Side chains and strand pairing in a minibinder for a galectin-9-like protein

A phenylalanine on one of the target's strands was the landmark of this site, with a strand, a loop and a helix of the 88-residue binder converging on it. The target was a galectin-9-like protein from Emydidae, possibly a single domain of it.

Target sequence: MVIISGTVHPTCDSFKIDFQCGSCPSPDVAFHFNPRFEEGGCVVCNTQERQNWGREERKDEMPFLKGHPFEIRVLVKHDSFQVAVNGKHFVEYKHRIPLSKVNYLSVSGGVDVAIISFQDTATRGAWSPRAAGISNPAFPPGL

Starting binder: MSLEEELREMLNNKPRISYDPKTDTVYFGELRIPLINPELAEKVVEKRVKFKKEVKDEVKENAKNPEKLAEIYEEIKRKVYEEIIREQ

That landmark was Phe118. In the starting design, binder Leu31, Ile33 and Leu35 made backbone hydrogen bonds to target Val107, Leu105 and Asn103, pairing the binder's second strand with the target's sheet. The binder's second helix lay along target residues 112 to 118. All structures and outcomes here were computed, and none was tested by experiment. Each mutant was compared with the parent, the best design up to that point.

1. L35P, I36R and A41N were predicted to weaken binding greatly. Binder Leu35 had bonded to the backbone of target Asn103 and nestled among Tyr104, Leu105, Phe118 and Phe139; the other two positions only grazed the target. The mutant could not be placed reliably. Proline lacks a backbone NH and has less reach, making L35P the likeliest cause.

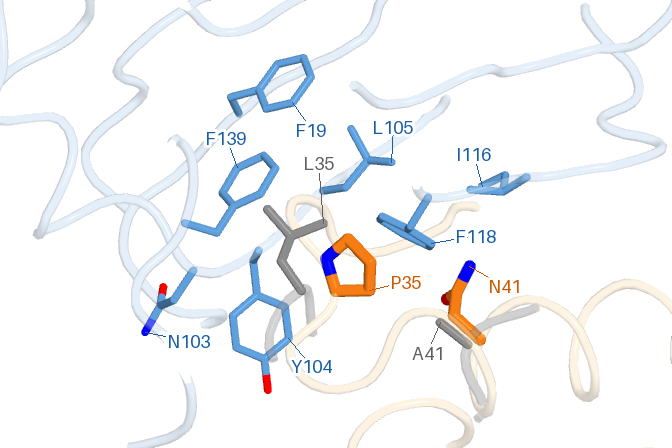
L35P and A41N overlaid on the parent's pose near target Asn103 and Phe118, with old side chains gray, new ones orange and target residues blue. Each close-up shows one of several predicted models, with close polar atoms joined by dashes; a bond that most other predictions lack is treated as absent in the text.

2. With Y27K, E30R and A41L, predicted affinity was far lower. Binder Tyr27 had rested against target His9, and Glu30 against Ser108. No dependable complex emerged, perhaps because of the lost ring or the added positive charge.

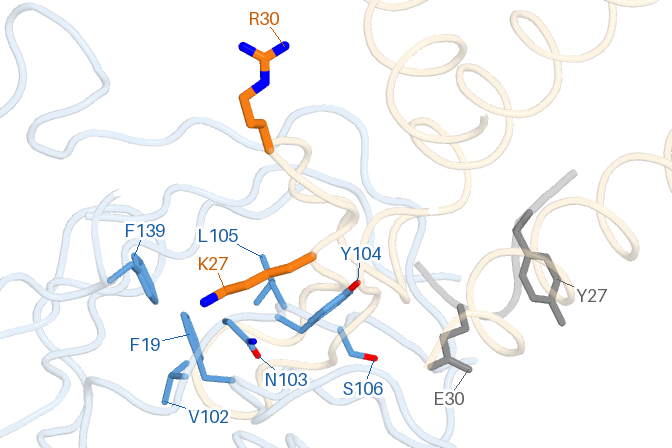
E30R and Y27K overlaid on the parent's pose, with target Tyr104 and Ser106.

3. F28Y, I33V and K52E were predicted to be beneficial, and this mutant became the parent. Binder Val33 kept its backbone bond to target Leu105 but no longer reached Ile116 or Phe118. Tyr28 made no lasting contact, and Glu52 gave up the salt bridge to target Asp112. New contacts of binder Thr23 and Tyr27 with target Thr11, and of Tyr27 with Gly110, may have compensated.

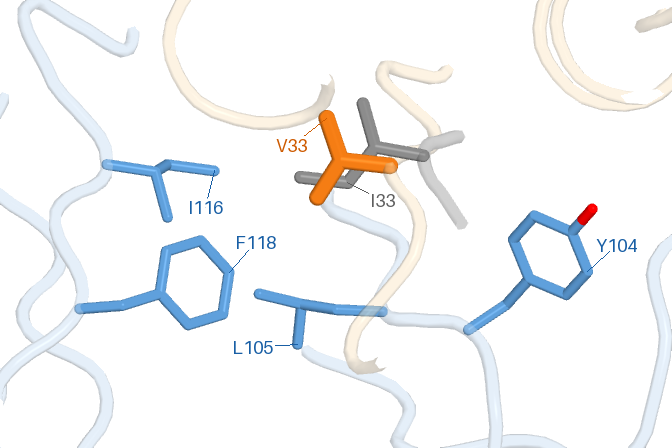
I33V beside target Leu105, Ile116 and Phe118.

4. G29A with V33I was computed to be strongly unfavorable. Binder Ala29 only brushed target Ser108 and Gly109, while Ile33 regained Ile116. Binder Tyr27, Glu30 and Arg32 each lost a contact, suggesting that the strand sat less well.

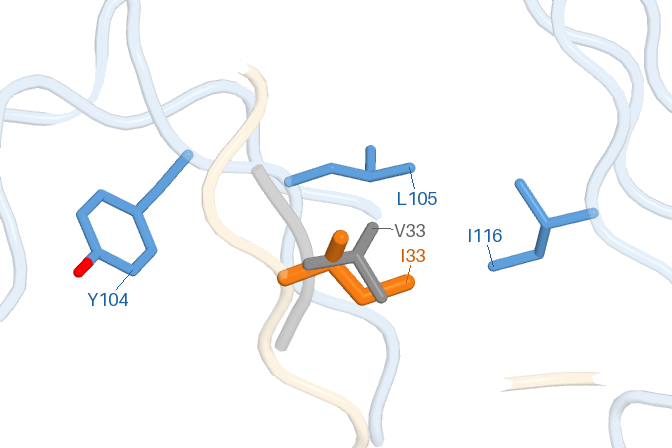
V33I beside target Leu105 and Ile116.

5. G29A with P38L was expected to hurt. Binder Leu38 kept target Phe118 but lost proline's contacts with Pro129 and Arg130, and Ala29 again scarcely engaged. The binder shifted, and its Val33 side chain left target Leu105.

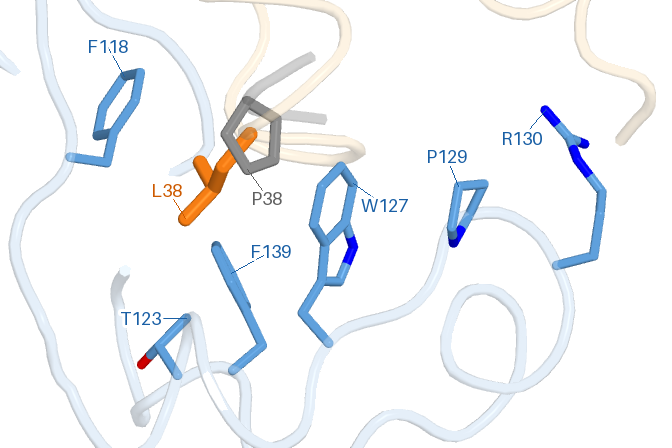
P38L with target Phe118, Pro129 and Arg130.

6. V33I with P38L was predicted to strengthen binding and was carried forward. Binder Leu38 met target Phe118 and Pro129, Ile33 kept its backbone bond, and Glu42 gained a hydrogen bond to target Ser117. Each swap had fared poorly alongside G29A, which suggested that alanine was the liability in that parent.

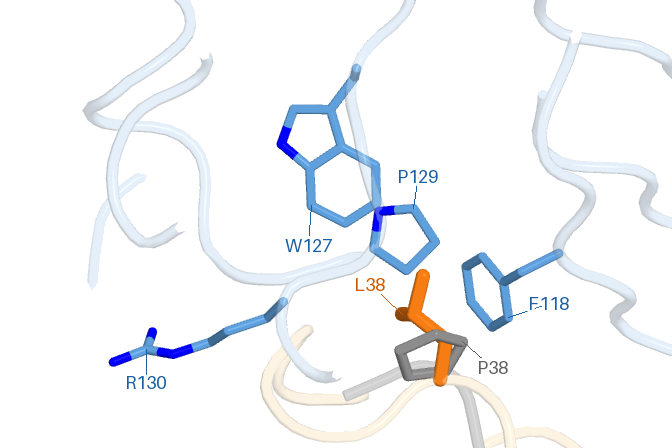
P38L with target Phe118, Trp127 and Pro129.

7. L35V, L38I and V45L were predicted to be highly deleterious. Binder Leu35 and Leu38 had shared target Phe118, and Val45 had touched Ile116. Although all three stayed aliphatic, the binder lost any well-defined placement, implying that shape mattered as well as hydrophobicity.

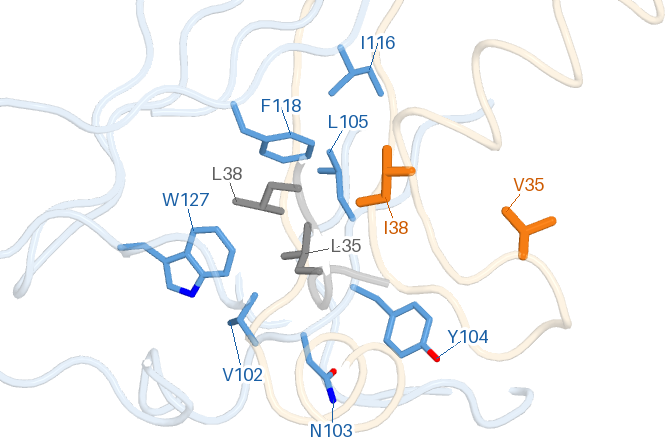
L35V and L38I overlaid on the parent's pose near target Phe118.

8. Predicted affinity fell sharply with E9Y and L35T, and the complex became uncertain. Binder Glu9 had hydrogen-bonded to target Tyr104, while Leu35 lay among Tyr104, Phe118 and Trp127. Short, polar threonine was probably a poor match for those rings.

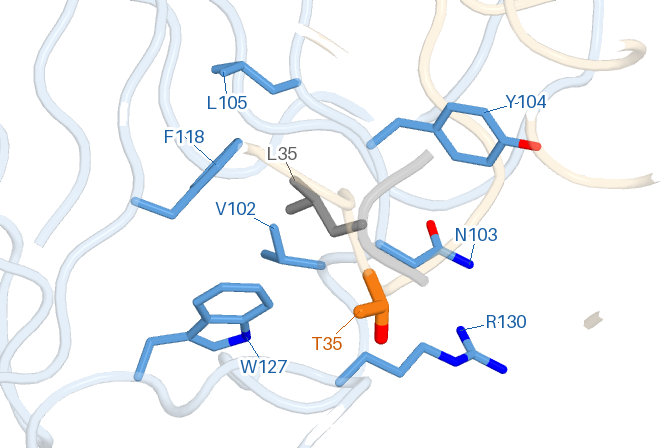
L35T overlaid on the parent's pose, with target Tyr104, Phe118 and Trp127.

9. N37V and V45L were expected to hurt severely. Binder Asn37 had no persistent target contact, and Val45 had leaned on target Ile116. No reliable pose remained. Leucine may have crowded the helix, or valine may have distorted the loop.

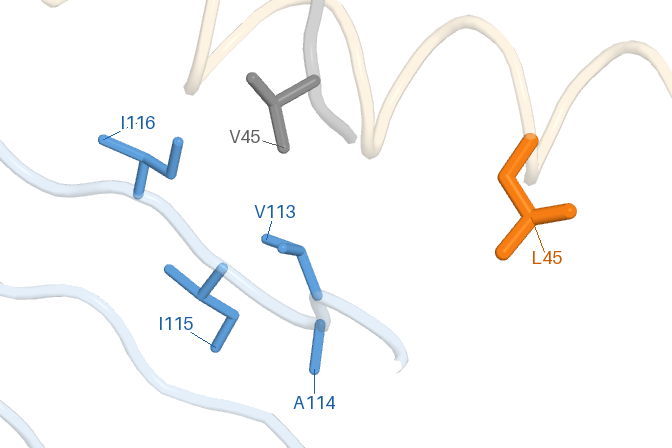
V45L overlaid on the parent's pose near target Ile116.

10. Y27G, V45T and V49M gave a much lower predicted affinity. The three binder positions had touched target His9, Ile116 and Ala114, respectively. Removing a ring, adding a hydroxyl and lengthening a side chain each could have contributed to the unresolved docking.

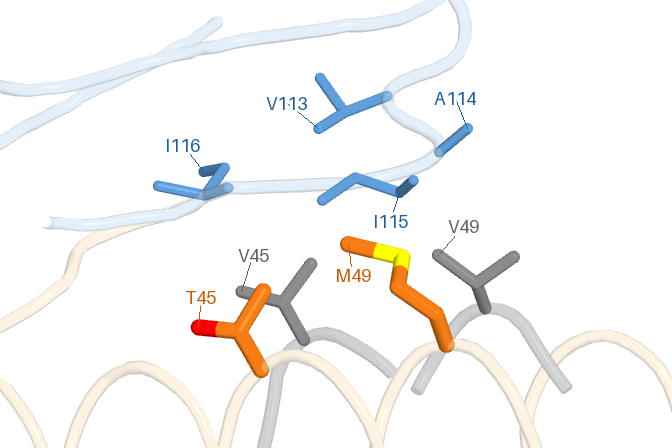
V49M and V45T with target Ala114 and Ile116.

11. E9Y, R32A and N37L were computed to be very unfavorable. Binder Glu9 and Arg32 had both engaged target Tyr104, and the mutant found no convincing placement. Those contacts may have mattered, although the loop change at position 37 could equally have been responsible.

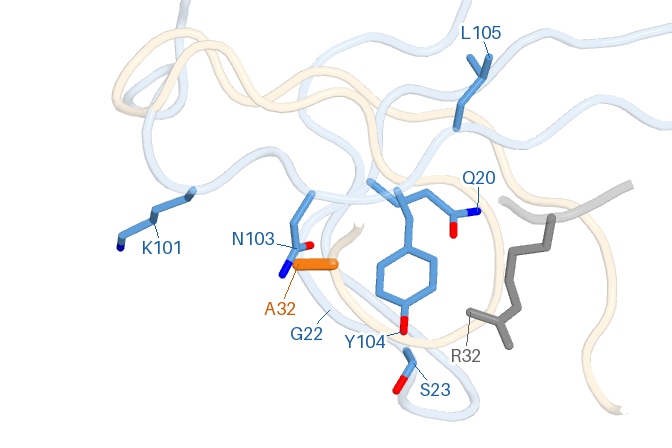
R32A overlaid on the parent's pose near target Ser23 and Tyr104.

12. L31I, L35M and L38K were predicted to weaken binding markedly. The binder's three leucines had covered target Val113, Tyr104 and Phe118, and two also made backbone bonds. With branching, flexibility and charge altered together, the pose became unreliable and no single cause stood out.

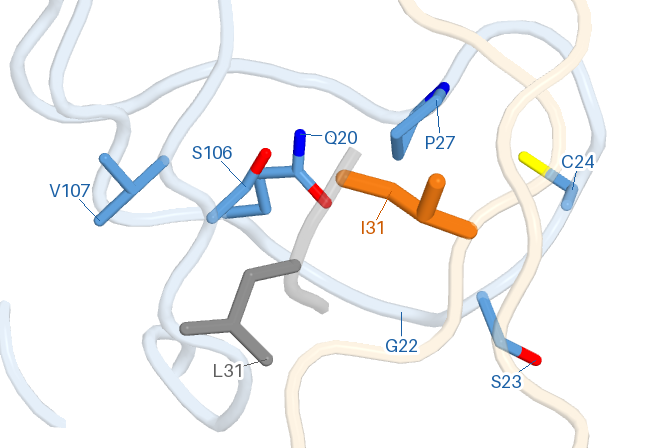
L31I overlaid on the parent's pose near target Ser106 and Val107.

13. K22E, G29A and E52K were predicted to strengthen binding greatly, giving a new parent. The binder shifted, and its Ala29 formed a backbone hydrogen bond with target Gly109, extending the strand pairing. Binder Glu22 met target Thr11, Lys52 restored the salt bridge to Asp112, and Asp20 bonded to His9. These gains apparently outweighed lost bonds to target Tyr104 and Ser106. Alanine had not made this backbone bond in earlier mutants, so its value seemed to depend on the accompanying residues.

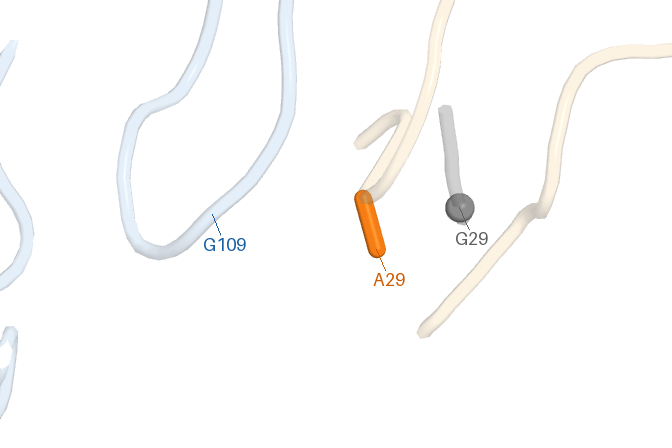
G29A beside target Gly109.

14. P34M with L38M was predicted to be strongly deleterious. Binder Pro34 had lain against target Tyr104, and Leu38 against Phe118. Two flexible methionines left the docking in doubt, possibly because proline's rigidity had shaped the end of the strand.

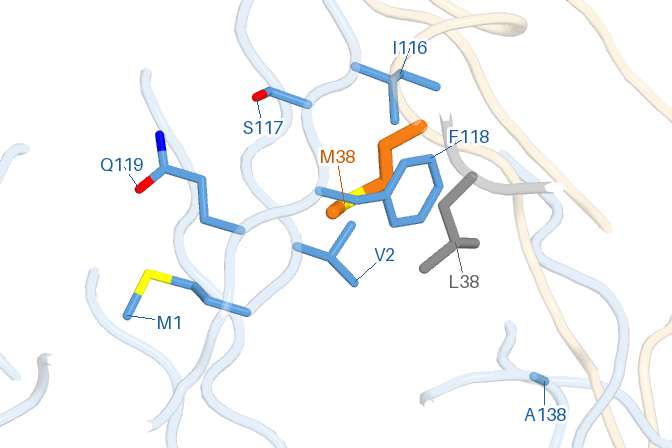
L38M overlaid on the parent's pose near target Phe118.

15. For P34D, L35V and L38K, predicted affinity dropped steeply. These binder positions had covered target Tyr104, Leu105, Phe118 and Phe139. Two charges and a shorter side chain plausibly suited that nonpolar patch badly, and no credible complex was found.

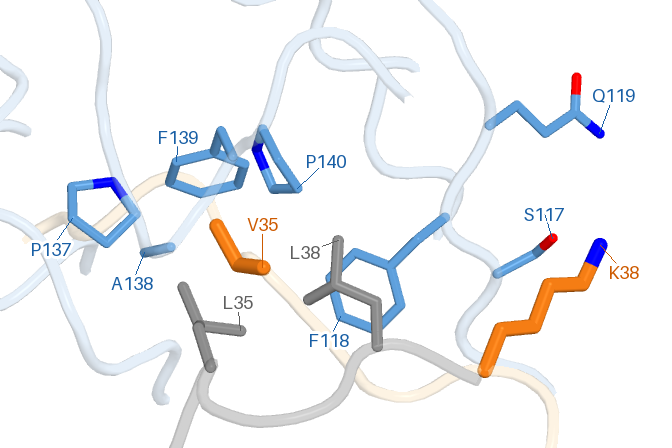
L35V and L38K overlaid on the parent's pose, with target Phe118 and Phe139.

16. A29P and L38A were expected to hurt considerably. Binder Pro29 kept the backbone bond to target Gly109, and Ala38 still touched Phe118. However, binder Asp20 left target His9, and Leu31 lost its bond to Ser106. With other contacts gained, including bonds to target Tyr104 and Ser106, the contacts only partly explained the decline.

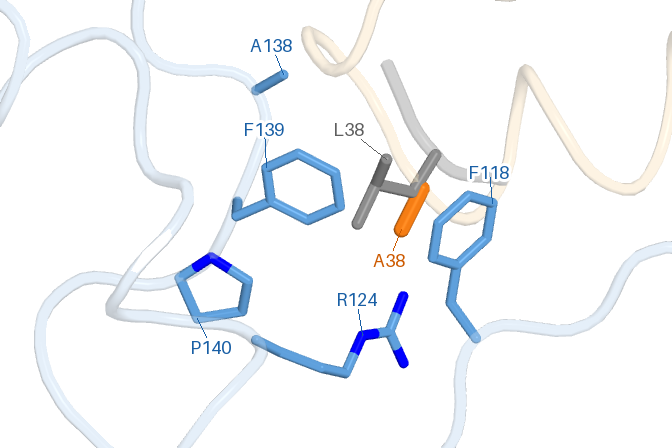
L38A with target Phe118 and Phe139.

17. D20E, A29L and L31F were computed to be highly unfavorable. Binder Glu20 lost target His9, Leu29 lost the bond to Gly109, and Phe31 lost those to Ser106 and Val107. The binder moved, suggesting that the larger side chains could not be accommodated with the strands paired.

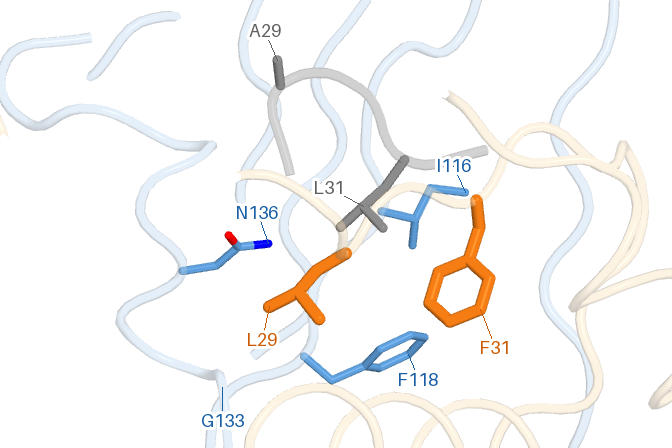
L31F and A29L near target Ile116 and Phe118, with the parent overlaid on the new pose.

18. E9K, R32K and E42F were predicted to weaken binding substantially. Binder positions 9 and 32 lost only glancing contacts. Phe42 still touched target Phe118 but could not reproduce glutamate's hydrogen bonds to Ser117 and the Phe118 backbone, the likeliest reason for the decline. The binder shifted, and its Leu31 lost the bond to target Ser106.

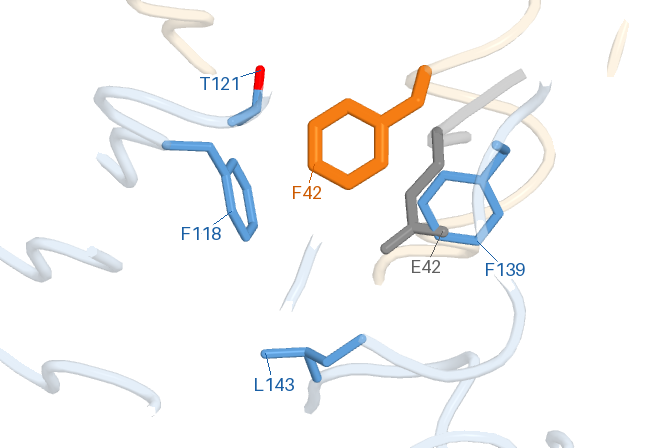
E42F near target Phe118 and Phe139, with the parent overlaid on the new pose.

Mutant 13 was the best design overall, with a confidently modelled interface and a far higher predicted affinity than the start. It carried K22E, F28Y, G29A and P38L; positions 33 and 52 had returned to their original residues.

Final binder: MSLEEELREMLNNKPRISYDPETDTVYYAELRIPLINLELAEKVVEKRVKFKKEVKDEVKENAKNPEKLAEIYEEIKRKVYEEIIREQ

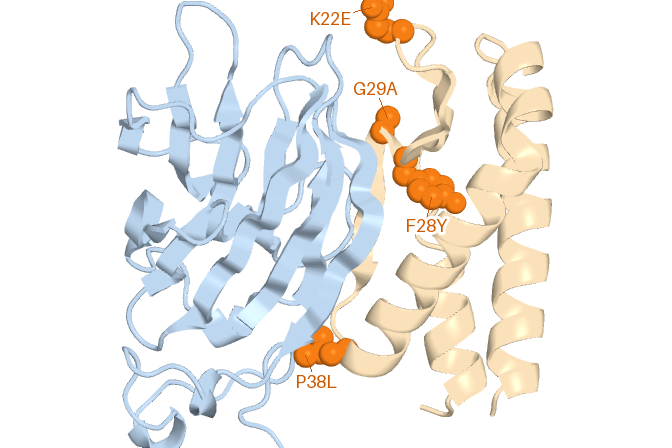
The final complex, with the target pale blue, the binder pale orange and side chains that differ from the start as orange spheres.

The predictions favored a binder strand paired with the target's backbone, through binder positions 29, 31, 33 and 35 to target Gly109, Val107, Leu105 and Asn103. The preferred side chains were alanine at 29, given the right partners, leucine at 31, isoleucine or valine at 33, and proline at 34 against target Tyr104. Target Phe118 was best served by binder Leu35 and Leu38, with Glu42 supplying hydrogen bonds. Compact valines at binder positions 45 and 49 suited target Ile116 and Ala114. At the rim, binder Asp20 and Tyr27 met target His9, and Lys52 paired with Asp112, though one improved mutant lacked that bridge.

The predictions disfavored replacing binder Leu35 or Val45, adding bulk at 29 and 31, placing charge at 34 or 38, and removing the hydrogen-bonding group at 42. Because every mutant combined several swaps, these preferences remained inferences.